Nanobody design against a putative ParE protein

The site posed a problem of mixed chemistry: aromatic and aliphatic side chains on helices and strands lay close to lysines, an arginine and several small polar groups. A binder had to cover the greasy surface while compensating any polar group it took out of water. The target was a putative plasmid stabilization protein, ParE, from Gammaproteobacteria, and the binder was a nanobody. All structures and effects were computed, by comparing predictions, and none was measured.

Target sequence: MAAAKAKFTLSARADLAEIKCYSLEQWGPLQAKSYLHTIKQATELLAEQPRLGKARPDIKINAYSFPVKSHVIYYLAYPEYITVFAVLGESMLPKPHLETRLTN

Starting nanobody: QVQLQESGGGLVAAGGSLRLSCAASGNTSGIIIMGWYRQAPGKERELVASINSGGDTNYADSVKGRFTISRDNAKNTVYLAMASLKPEDTAVYYCAALTSIDTDGNGFGVKFYLYWGQGTQVTVSS

Predicted structure:
Amino acid sequence: MAAAKAKFTLSARADLAEIKCYSLEQWGPLQAKSYLHTIKQATELLAEQPRLGKARPDIKINAYSFPVKSHVIYYLAYPEYITVFAVLGESMLPKPHLETRLTN
Amino acid sequence: QVQLQESGGGLVAAGGSLRLSCAASGNTSGIIIMGWYRQAPGKERELVASINSGGDTNYADSVKGRFTISRDNAKNTVYLAMASLKPEDTAVYYCAALTSIDTDGNGFGVKFYLYWGQGTQVTVSS
């Protein structure tokens, strides 16, 4: 069996870039690097065990969410990989930001 | 390290009930999710139910309405109440615990570790 993979949409990559910029501004480079590494580790774990996240059928049948510190990872689970489509601040409402991302 | 000990498995007739228990010991302060997975012969391990530290639950569609997960925080123990058991529920049931351990003292870095129990057999006869 091939190793499980985490794939990222363009929108999810943009989210991570925003988090990096904000984290650099607020906490400096060491803390920003550590924080982004934490998010990356979580996505790798979720690729191996997709059901660790909370099922989100309110978004899409195979959608899940997983909180990491002050953000929430949103992803779609497929048999051999996951696709991360958003990484949003924990206080943001998910539906207005997420439905347009899932039309591709 | 976290150690997980399952109990409560066994043989039961279809339509019957069982209650599984999983006690966590060792360095349990970082546990953020506990739950149950199962693996039938020739199949991949699948989620049955999980519960996080906030009490949110997650169930496989195949067990919704029949199985209930609960947690006793004082004992670091989770339970799976299984009712209306079917032959298709026959599997080895594994307890799992996900930990989050702060690595930098300021809360920016964490490491995640996933622990598994040894498994307990549930067999549902027709």

Residues are numbered sequentially along each chain, not by an antibody scheme. At the start, the binder's CDR3 loop laid Phe108 against the target's Trp27 and Gln31, and Phe112 against its Ala42, Leu45, Phe66 and Val68. CDR2 and the nearby framework met the target's Arg51. Each mutant was built on the incumbent, the best design so far, and compared with it.

Mutating aspartate 56 to tyrosine in CDR2 and glycine 107 to proline in CDR3 greatly reduced predicted binding. The tyrosine packed on the target's Lys54, which the aspartate had only grazed, and the proline kept the backbone hydrogen bond to its Lys69. The binder's Asp102 gained a salt bridge to Lys69 and its Asn106 a hydrogen bond to the target's Ser34, while Phe108 lost its backbone bond to the target's Thr38. Neither mutation could be singled out.

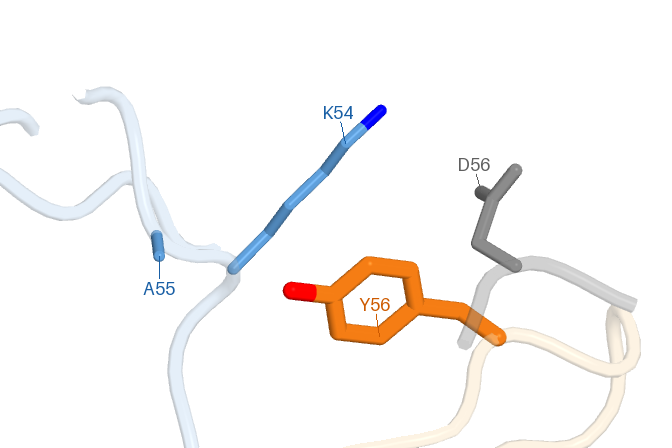
Aspartate 56 to tyrosine near Lys54 and Ala55, with the old side chain gray, the new one orange and target residues blue. In every panel, a dashed line is a polar contact in that particular model; the text counts only contacts that most of the models share.

The mutant combining isoleucine 33 to methionine in CDR1 with phenylalanine 112 to tryptophan in CDR3 was classed as lowering predicted affinity. Methionine packed on the target's Leu52, where isoleucine had only brushed Leu52 and Phe66. Tryptophan kept the phenylalanine's partners and added the target's Thr38. The extra packing did not explain the decline.

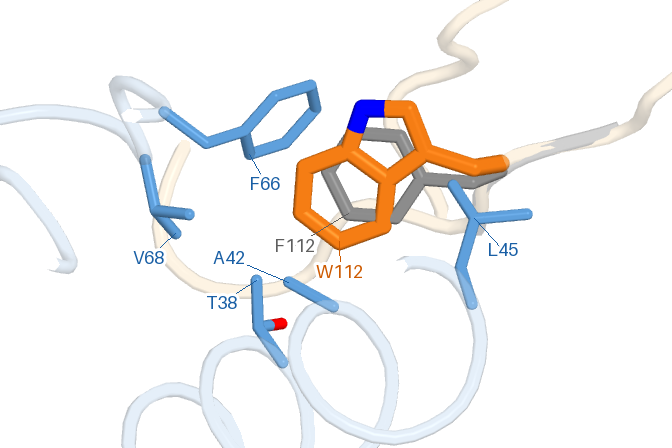
Phenylalanine 112 to tryptophan with the target's Thr38, Ala42, Leu45, Phe66 and Val68.

Engineered into the incumbent, tyrosine 59 to tryptophan in CDR2 tightened modelled binding and was carried forward. Both residues bonded to the target's Arg51 through the backbone, and the binder's Asn58 actually lost a hydrogen bond to that arginine. With no new contact to account for it, the benefit may have been indirect.

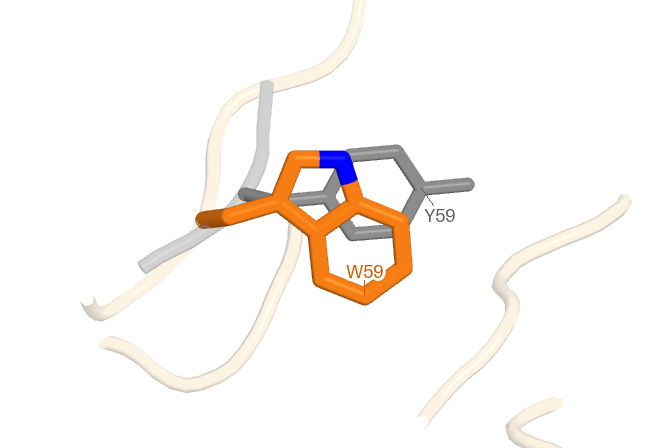
Tyrosine 59 to tryptophan, with no target residue close enough to be drawn.

What phenylalanine 108 to tryptophan did was reduce expected binding. In this incumbent, the CDR3 phenylalanine lay against the target's Trp27, Gln31 and Tyr35, with its backbone bonded to Thr38. Tryptophan kept the packing but lost the bond, so the larger ring brought no new partner.

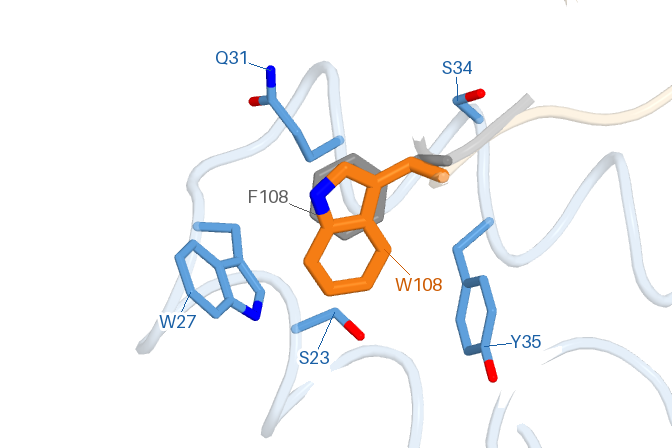
Phenylalanine 108 to tryptophan with the target's Ser23, Trp27, Gln31, Ser34 and Tyr35.

Serine 100 to alanine, also in CDR3, together with phenylalanine 108 to tryptophan was rated affinity-lowering in the prediction. Neither serine nor alanine made lasting contact with the target, and the tryptophan again gave up the bond to the target's Thr38. Removing the serine hydroxyl offered no rescue.

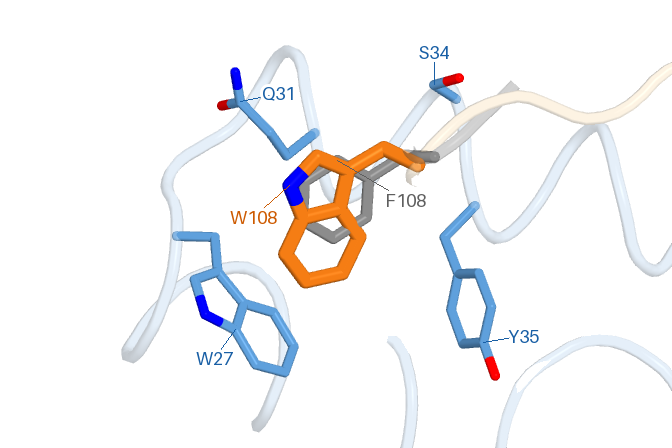
Phenylalanine 108 to tryptophan with the target's Trp27, Gln31, Ser34 and Tyr35.

Introduced together, phenylalanine 108 to tryptophan and phenylalanine 112 to tryptophan loosened predicted binding. The binder's Trp108 kept both its packing and the backbone bond to the target's Thr38, and Trp112 extended its packing to that threonine. A lost bond therefore could not explain every setback involving Trp108.

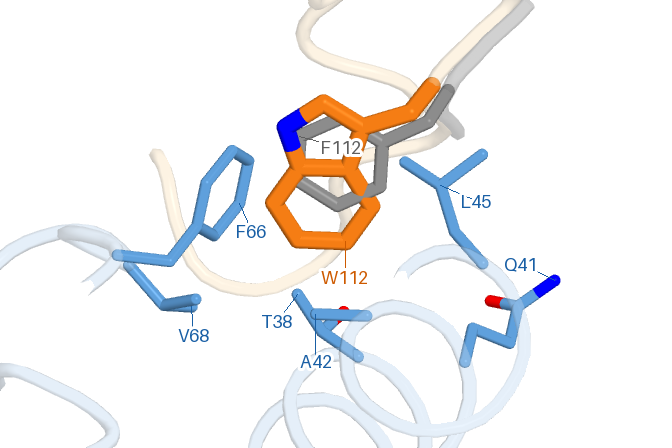
Phenylalanine 112 to tryptophan with the target's Thr38, Gln41, Ala42, Leu45, Phe66 and Val68.

On its own, phenylalanine 112 to tryptophan left computed binding essentially as it was, and was not adopted. The indole covered the same hydrophobic patch, where a target helix met a strand, and also reached the target's Thr38. The patch apparently had room for either ring, which cast suspicion on the accompanying mutations in the earlier pairs.

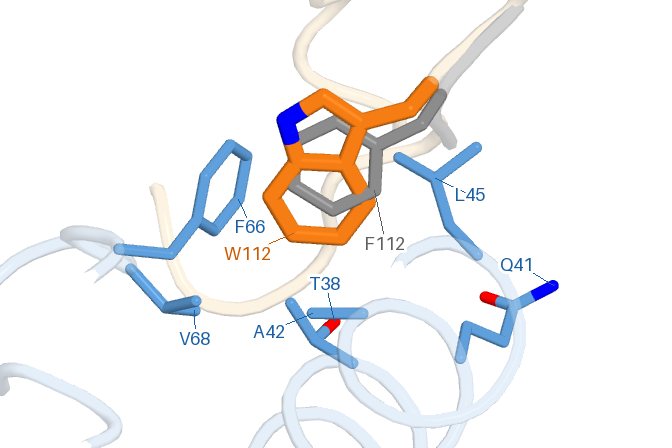
Phenylalanine 112 to tryptophan beside target residues Thr38, Gln41, Ala42, Leu45, Phe66 and Val68.

The CDR2 mutant carrying aspartate 56 to tryptophan and tryptophan 59 to valine was classed as strongly lowering predicted affinity. In this incumbent, Asp56 both packed on the target's Lys54 and formed a salt bridge with it; tryptophan kept only the packing. Val59 lost the backbone bond to the target's Arg51 and scarcely reached it. Either loss could have contributed.

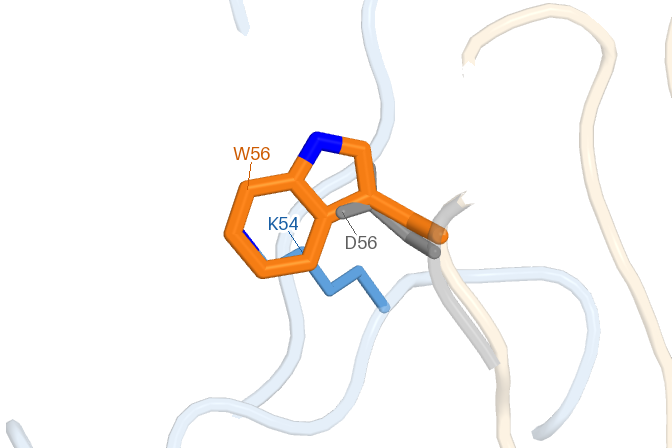
Aspartate 56 to tryptophan with the target's Lys54.

Placed alone in the incumbent, aspartate 56 to phenylalanine loosened modelled binding. The ring rested on the target's Lys54, but the salt bridge was gone. This exposed loop lysine seemed better served by a carboxylate than by an aromatic ring, consistent with the tyrosine and tryptophan mutants.

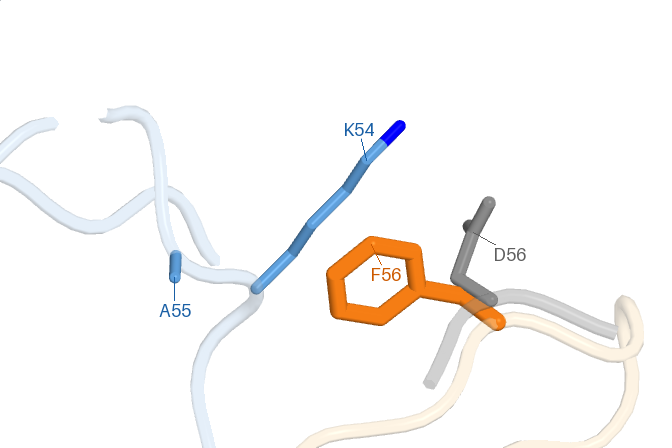
Aspartate 56 to phenylalanine with the target's Lys54 and Ala55.

What glycine 109 to alanine did was cut predicted binding sharply. The CDR3 glycine had hydrogen-bonded through its backbone to the target's Ser34, whereas the mutant could not be placed on the target with confidence. Even a methyl group may have crowded the helix, or the loop may have needed backbone angles that suit only glycine.

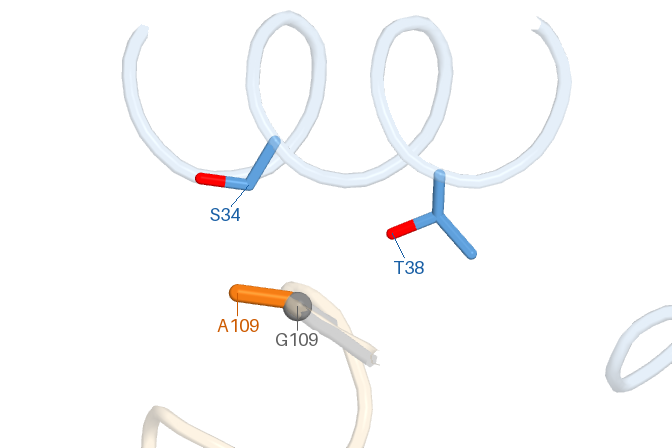
Glycine 109 to alanine with the target's Ser34 and Thr38.

Serine 50 to proline in CDR2, combined with phenylalanine 112 to tryptophan, was rated affinity-enhancing in the prediction, and both were carried forward. Serine had grazed the target's Arg51, whereas proline packed on its Leu52. Trp112 added the target's Thr38 and Gln41 to the phenylalanine's partners. In the binder framework, Tyr37 gained packing and a hydrogen bond with the target's Gln49, and Leu47 gained a backbone bond to Arg51.

In exchange, the binder's Trp59 lost its bond to Arg51, its Leu98 left Leu52 and its Leu114 left Gln49. Since Trp112 alone had been neutral, the proline probably made the difference, by itself or with the tryptophan, perhaps by reseating the framework.

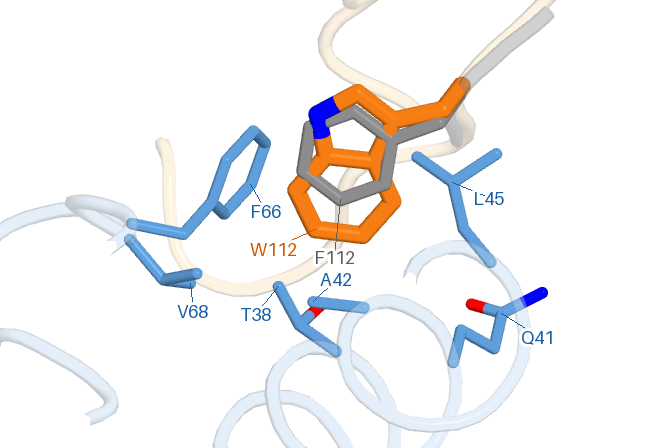
Phenylalanine 112 to tryptophan among the target's Thr38, Gln41, Ala42, Leu45, Phe66 and Val68.

Built into the new incumbent's CDR3, asparagine 106 to glycine and glycine 109 to valine greatly loosened expected binding. Position 106 lost its light touch on the target's Gln31, while valine, like the glycine in this incumbent, only skimmed the target's Ser34 and Thr38. The binder's Asp104 lost its hydrogen bond to Ser34, and its Gly107 the backbone bond to the target's Lys69. A side chain at 109 may again have disturbed the loop, though the valine was not tested alone.

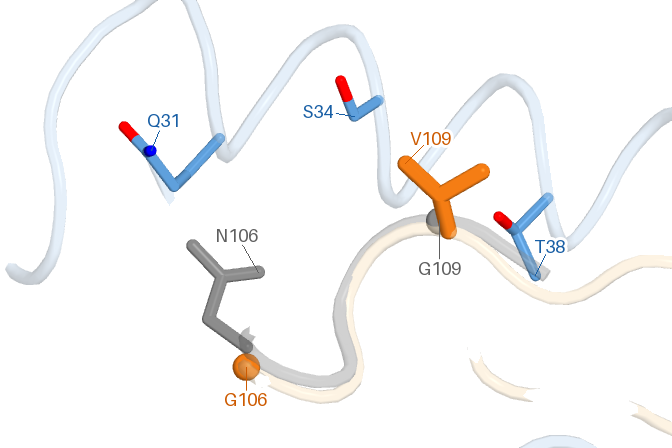
Glycine 109 to valine and asparagine 106 to glycine with the target's Gln31, Ser34 and Thr38.

Mutating isoleucine 33 to phenylalanine and phenylalanine 108 to asparagine reduced predicted binding severely. The nanobody took a different pose, with its residue 33 on the target's Phe66 instead of Leu52. The binder's Asn108 hydrogen-bonded to the target's Lys33, abandoning Trp27, Gln31, Tyr35 and Thr38. Losing the aromatic ring plausibly removed an anchor, although the bulkier CDR1 residue could also have forced the shift.

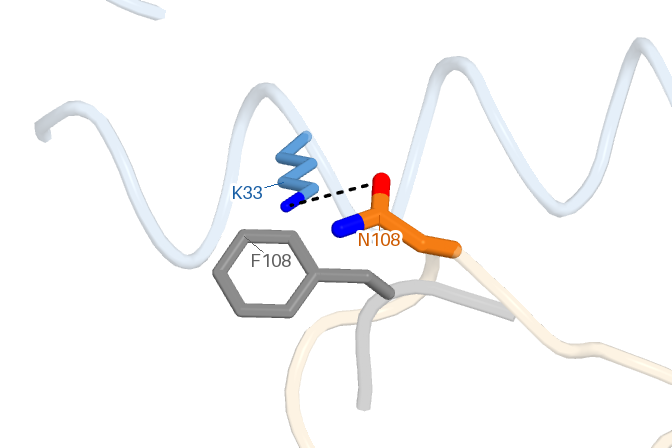
Phenylalanine 108 to asparagine with the target's Lys33, the old binder laid onto the new pose.

The mutant with serine 53 to asparagine in CDR2 and glycine 107 to proline was classed as enhancing predicted affinity, and became the incumbent. Position 53 had no steady partner before or after, and Pro107 kept the backbone bond to the target's Lys69. The binder's Asp102 gained a salt bridge to Lys69, and its Asn106 replaced Asp104 as partner to the target's Ser34. Pro50 came away from the target's Leu52, and the binder's Val110 lost a backbone bond to the target's Thr38.

The same gains had appeared in the earlier Pro107 mutant, which had also lost Asp56. Proline may thus have shaped CDR3 to form them, although its share of the improvement was not isolated.

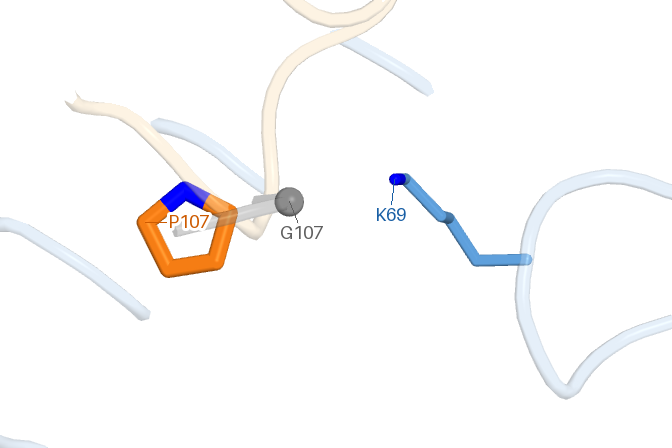
Glycine 107 to proline with the target's Lys69.

Engineered into this incumbent, phenylalanine 108 to tryptophan roughly preserved modelled binding and was not kept. Packing on the target's Trp27, Gln31 and Tyr35 survived, as did the backbone bond to its Thr38. The cost of the larger ring evidently depended on the surrounding design.

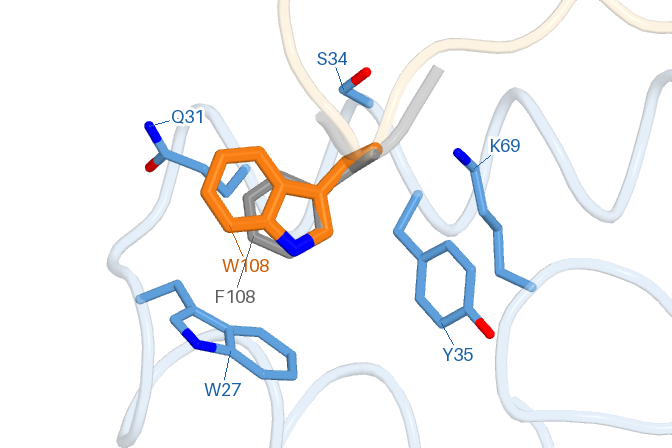
Phenylalanine 108 to tryptophan with the target's Trp27, Gln31, Ser34, Tyr35 and Lys69.

What asparagine 58 to tyrosine and tryptophan 59 to glutamate did together was reduce computed binding. Asn58 in CDR2 had hydrogen-bonded to both the side chain and backbone of the target's Arg51. Tyrosine kept only the bond to that backbone, while packing on the target's Arg51, Ala55 and Tyr64. Glu59 lost the tryptophan's faint contact with Arg51. The binder's Leu47 and Val48 lost backbone bonds to Arg51, and its Tyr37 stopped packing on the target's Gln49. Added packing apparently could not replace this network.

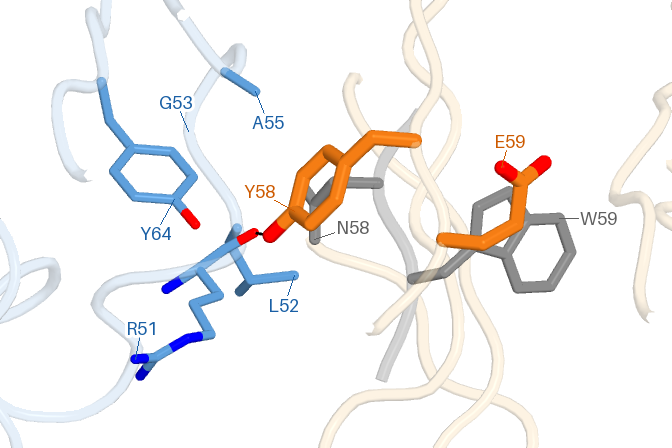
Asparagine 58 to tyrosine and tryptophan 59 to glutamate with the target's Arg51, Leu52, Gly53, Ala55 and Tyr64.

Asparagine 58 to aspartate was rated strongly affinity-lowering in the prediction. Aspartate formed a salt bridge with the target's Arg51, packed on its Ala55 and hydrogen-bonded to its Tyr64. The binder's Trp59 and Val110 even regained backbone bonds to the target's Arg51 and Thr38, respectively. The bond to the arginine's backbone disappeared, but the contacts hardly explained so large a fall. Possibly the site needed the amide's hydrogen-bond donor, or partly burying a charge was too costly.

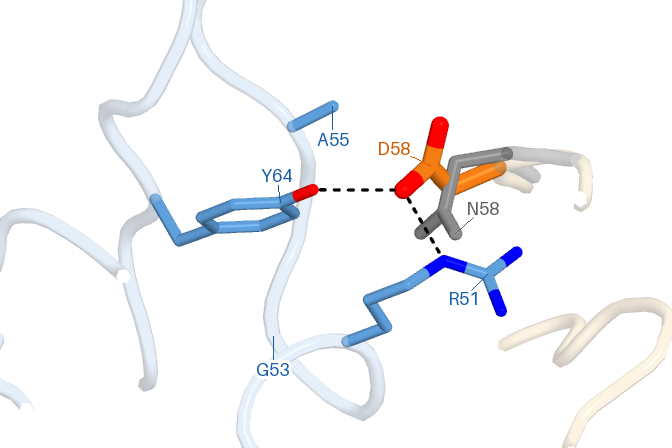
Asparagine 58 to aspartate with the target's Arg51, Gly53, Ala55 and Tyr64.

Put into the incumbent, tryptophan 112 to arginine drastically loosened predicted binding. The tryptophan had covered the target's Thr38, Gln41, Ala42, Leu45, Phe66 and Val68, and without it no reliable pose emerged. This largely nonpolar patch presumably offered nothing to compensate a buried charge.

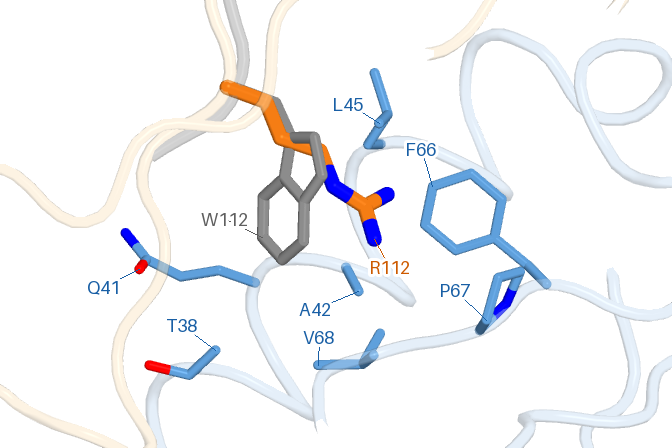
Tryptophan 112 to arginine, laid onto the earlier design's pose, with the target's Thr38, Gln41, Ala42, Leu45, Phe66, Pro67 and Val68.

Mutating isoleucine 33 to histidine and phenylalanine 108 to isoleucine greatly reduced expected binding. The model gave no trustworthy placement, leaving nothing to compare with the binder's Ile33 on the target's Leu52, or its Phe108 on Trp27, Gln31 and Tyr35. A polar ring may have suited the leucine poorly, and a branched chain may have been a poor substitute for a flat ring, but the effects could not be separated.

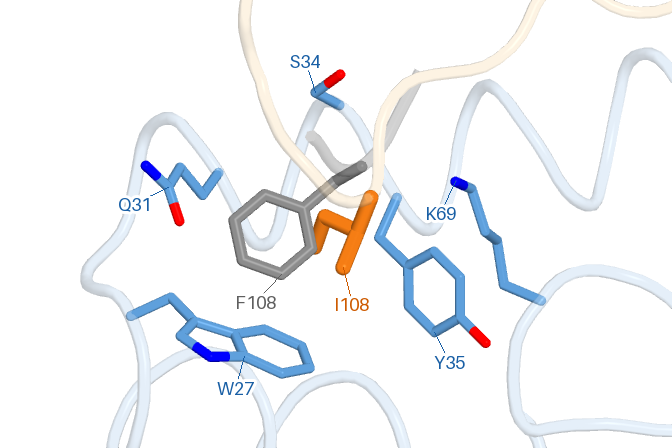
Phenylalanine 108 to isoleucine with the target's Trp27, Gln31, Ser34, Tyr35 and Lys69.

The best design overall carried serine 50 to proline, serine 53 to asparagine, tyrosine 59 to tryptophan, glycine 107 to proline and phenylalanine 112 to tryptophan. Its predicted binding was far better than the starting nanobody's, and its interface was modelled with confidence.

Final sequence: QVQLQESGGGLVAAGGSLRLSCAASGNTSGIIIMGWYRQAPGKERELVAPINNGGDTNWADSVKGRFTISRDNAKNTVYLAMASLKPEDTAVYYCAALTSIDTDGNPFGVKWYLYWGQGTQVTVSS

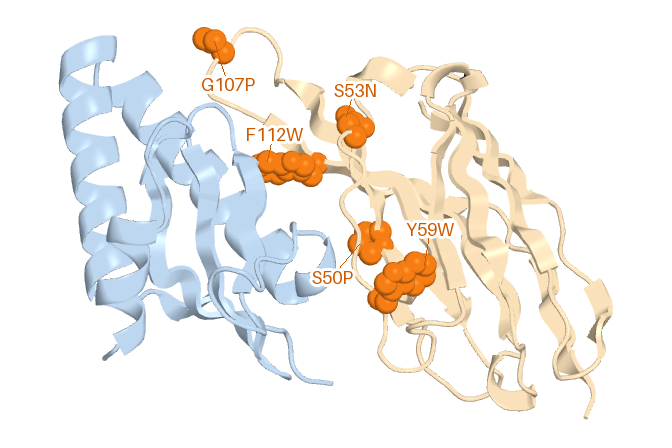
The whole final complex, with the target pale blue, the binder pale orange and side chains that differ from the start as orange spheres.

The predictions favored a binder with aromatic anchors in CDR3. Position 112 suited tryptophan or phenylalanine over the target's Ala42, Leu45, Phe66 and Val68, with the binder's Leu98 alongside. Position 108 suited phenylalanine against the target's Trp27, Gln31 and Tyr35, where tryptophan was at best neutral. Around these, the favored design offered neutral Asn58 and framework backbone to the target's Arg51, Asp56 to its Lys54, Asp102 to its Lys69, and Tyr37 to its Gln49. Binder Trp59 helped for unclear reasons, and prolines at 50 and 107 helped within the pairs that introduced them. Ile33 seemed best left against the target's Leu52, though it was never changed alone.

The predictions disfavored a side chain at binder position 109, arginine at 112, aspartate at 58 and aromatics at 56, as well as both mutants lacking a ring at 108. Added packing or a new salt bridge was not, by itself, a dependable sign of tighter predicted binding.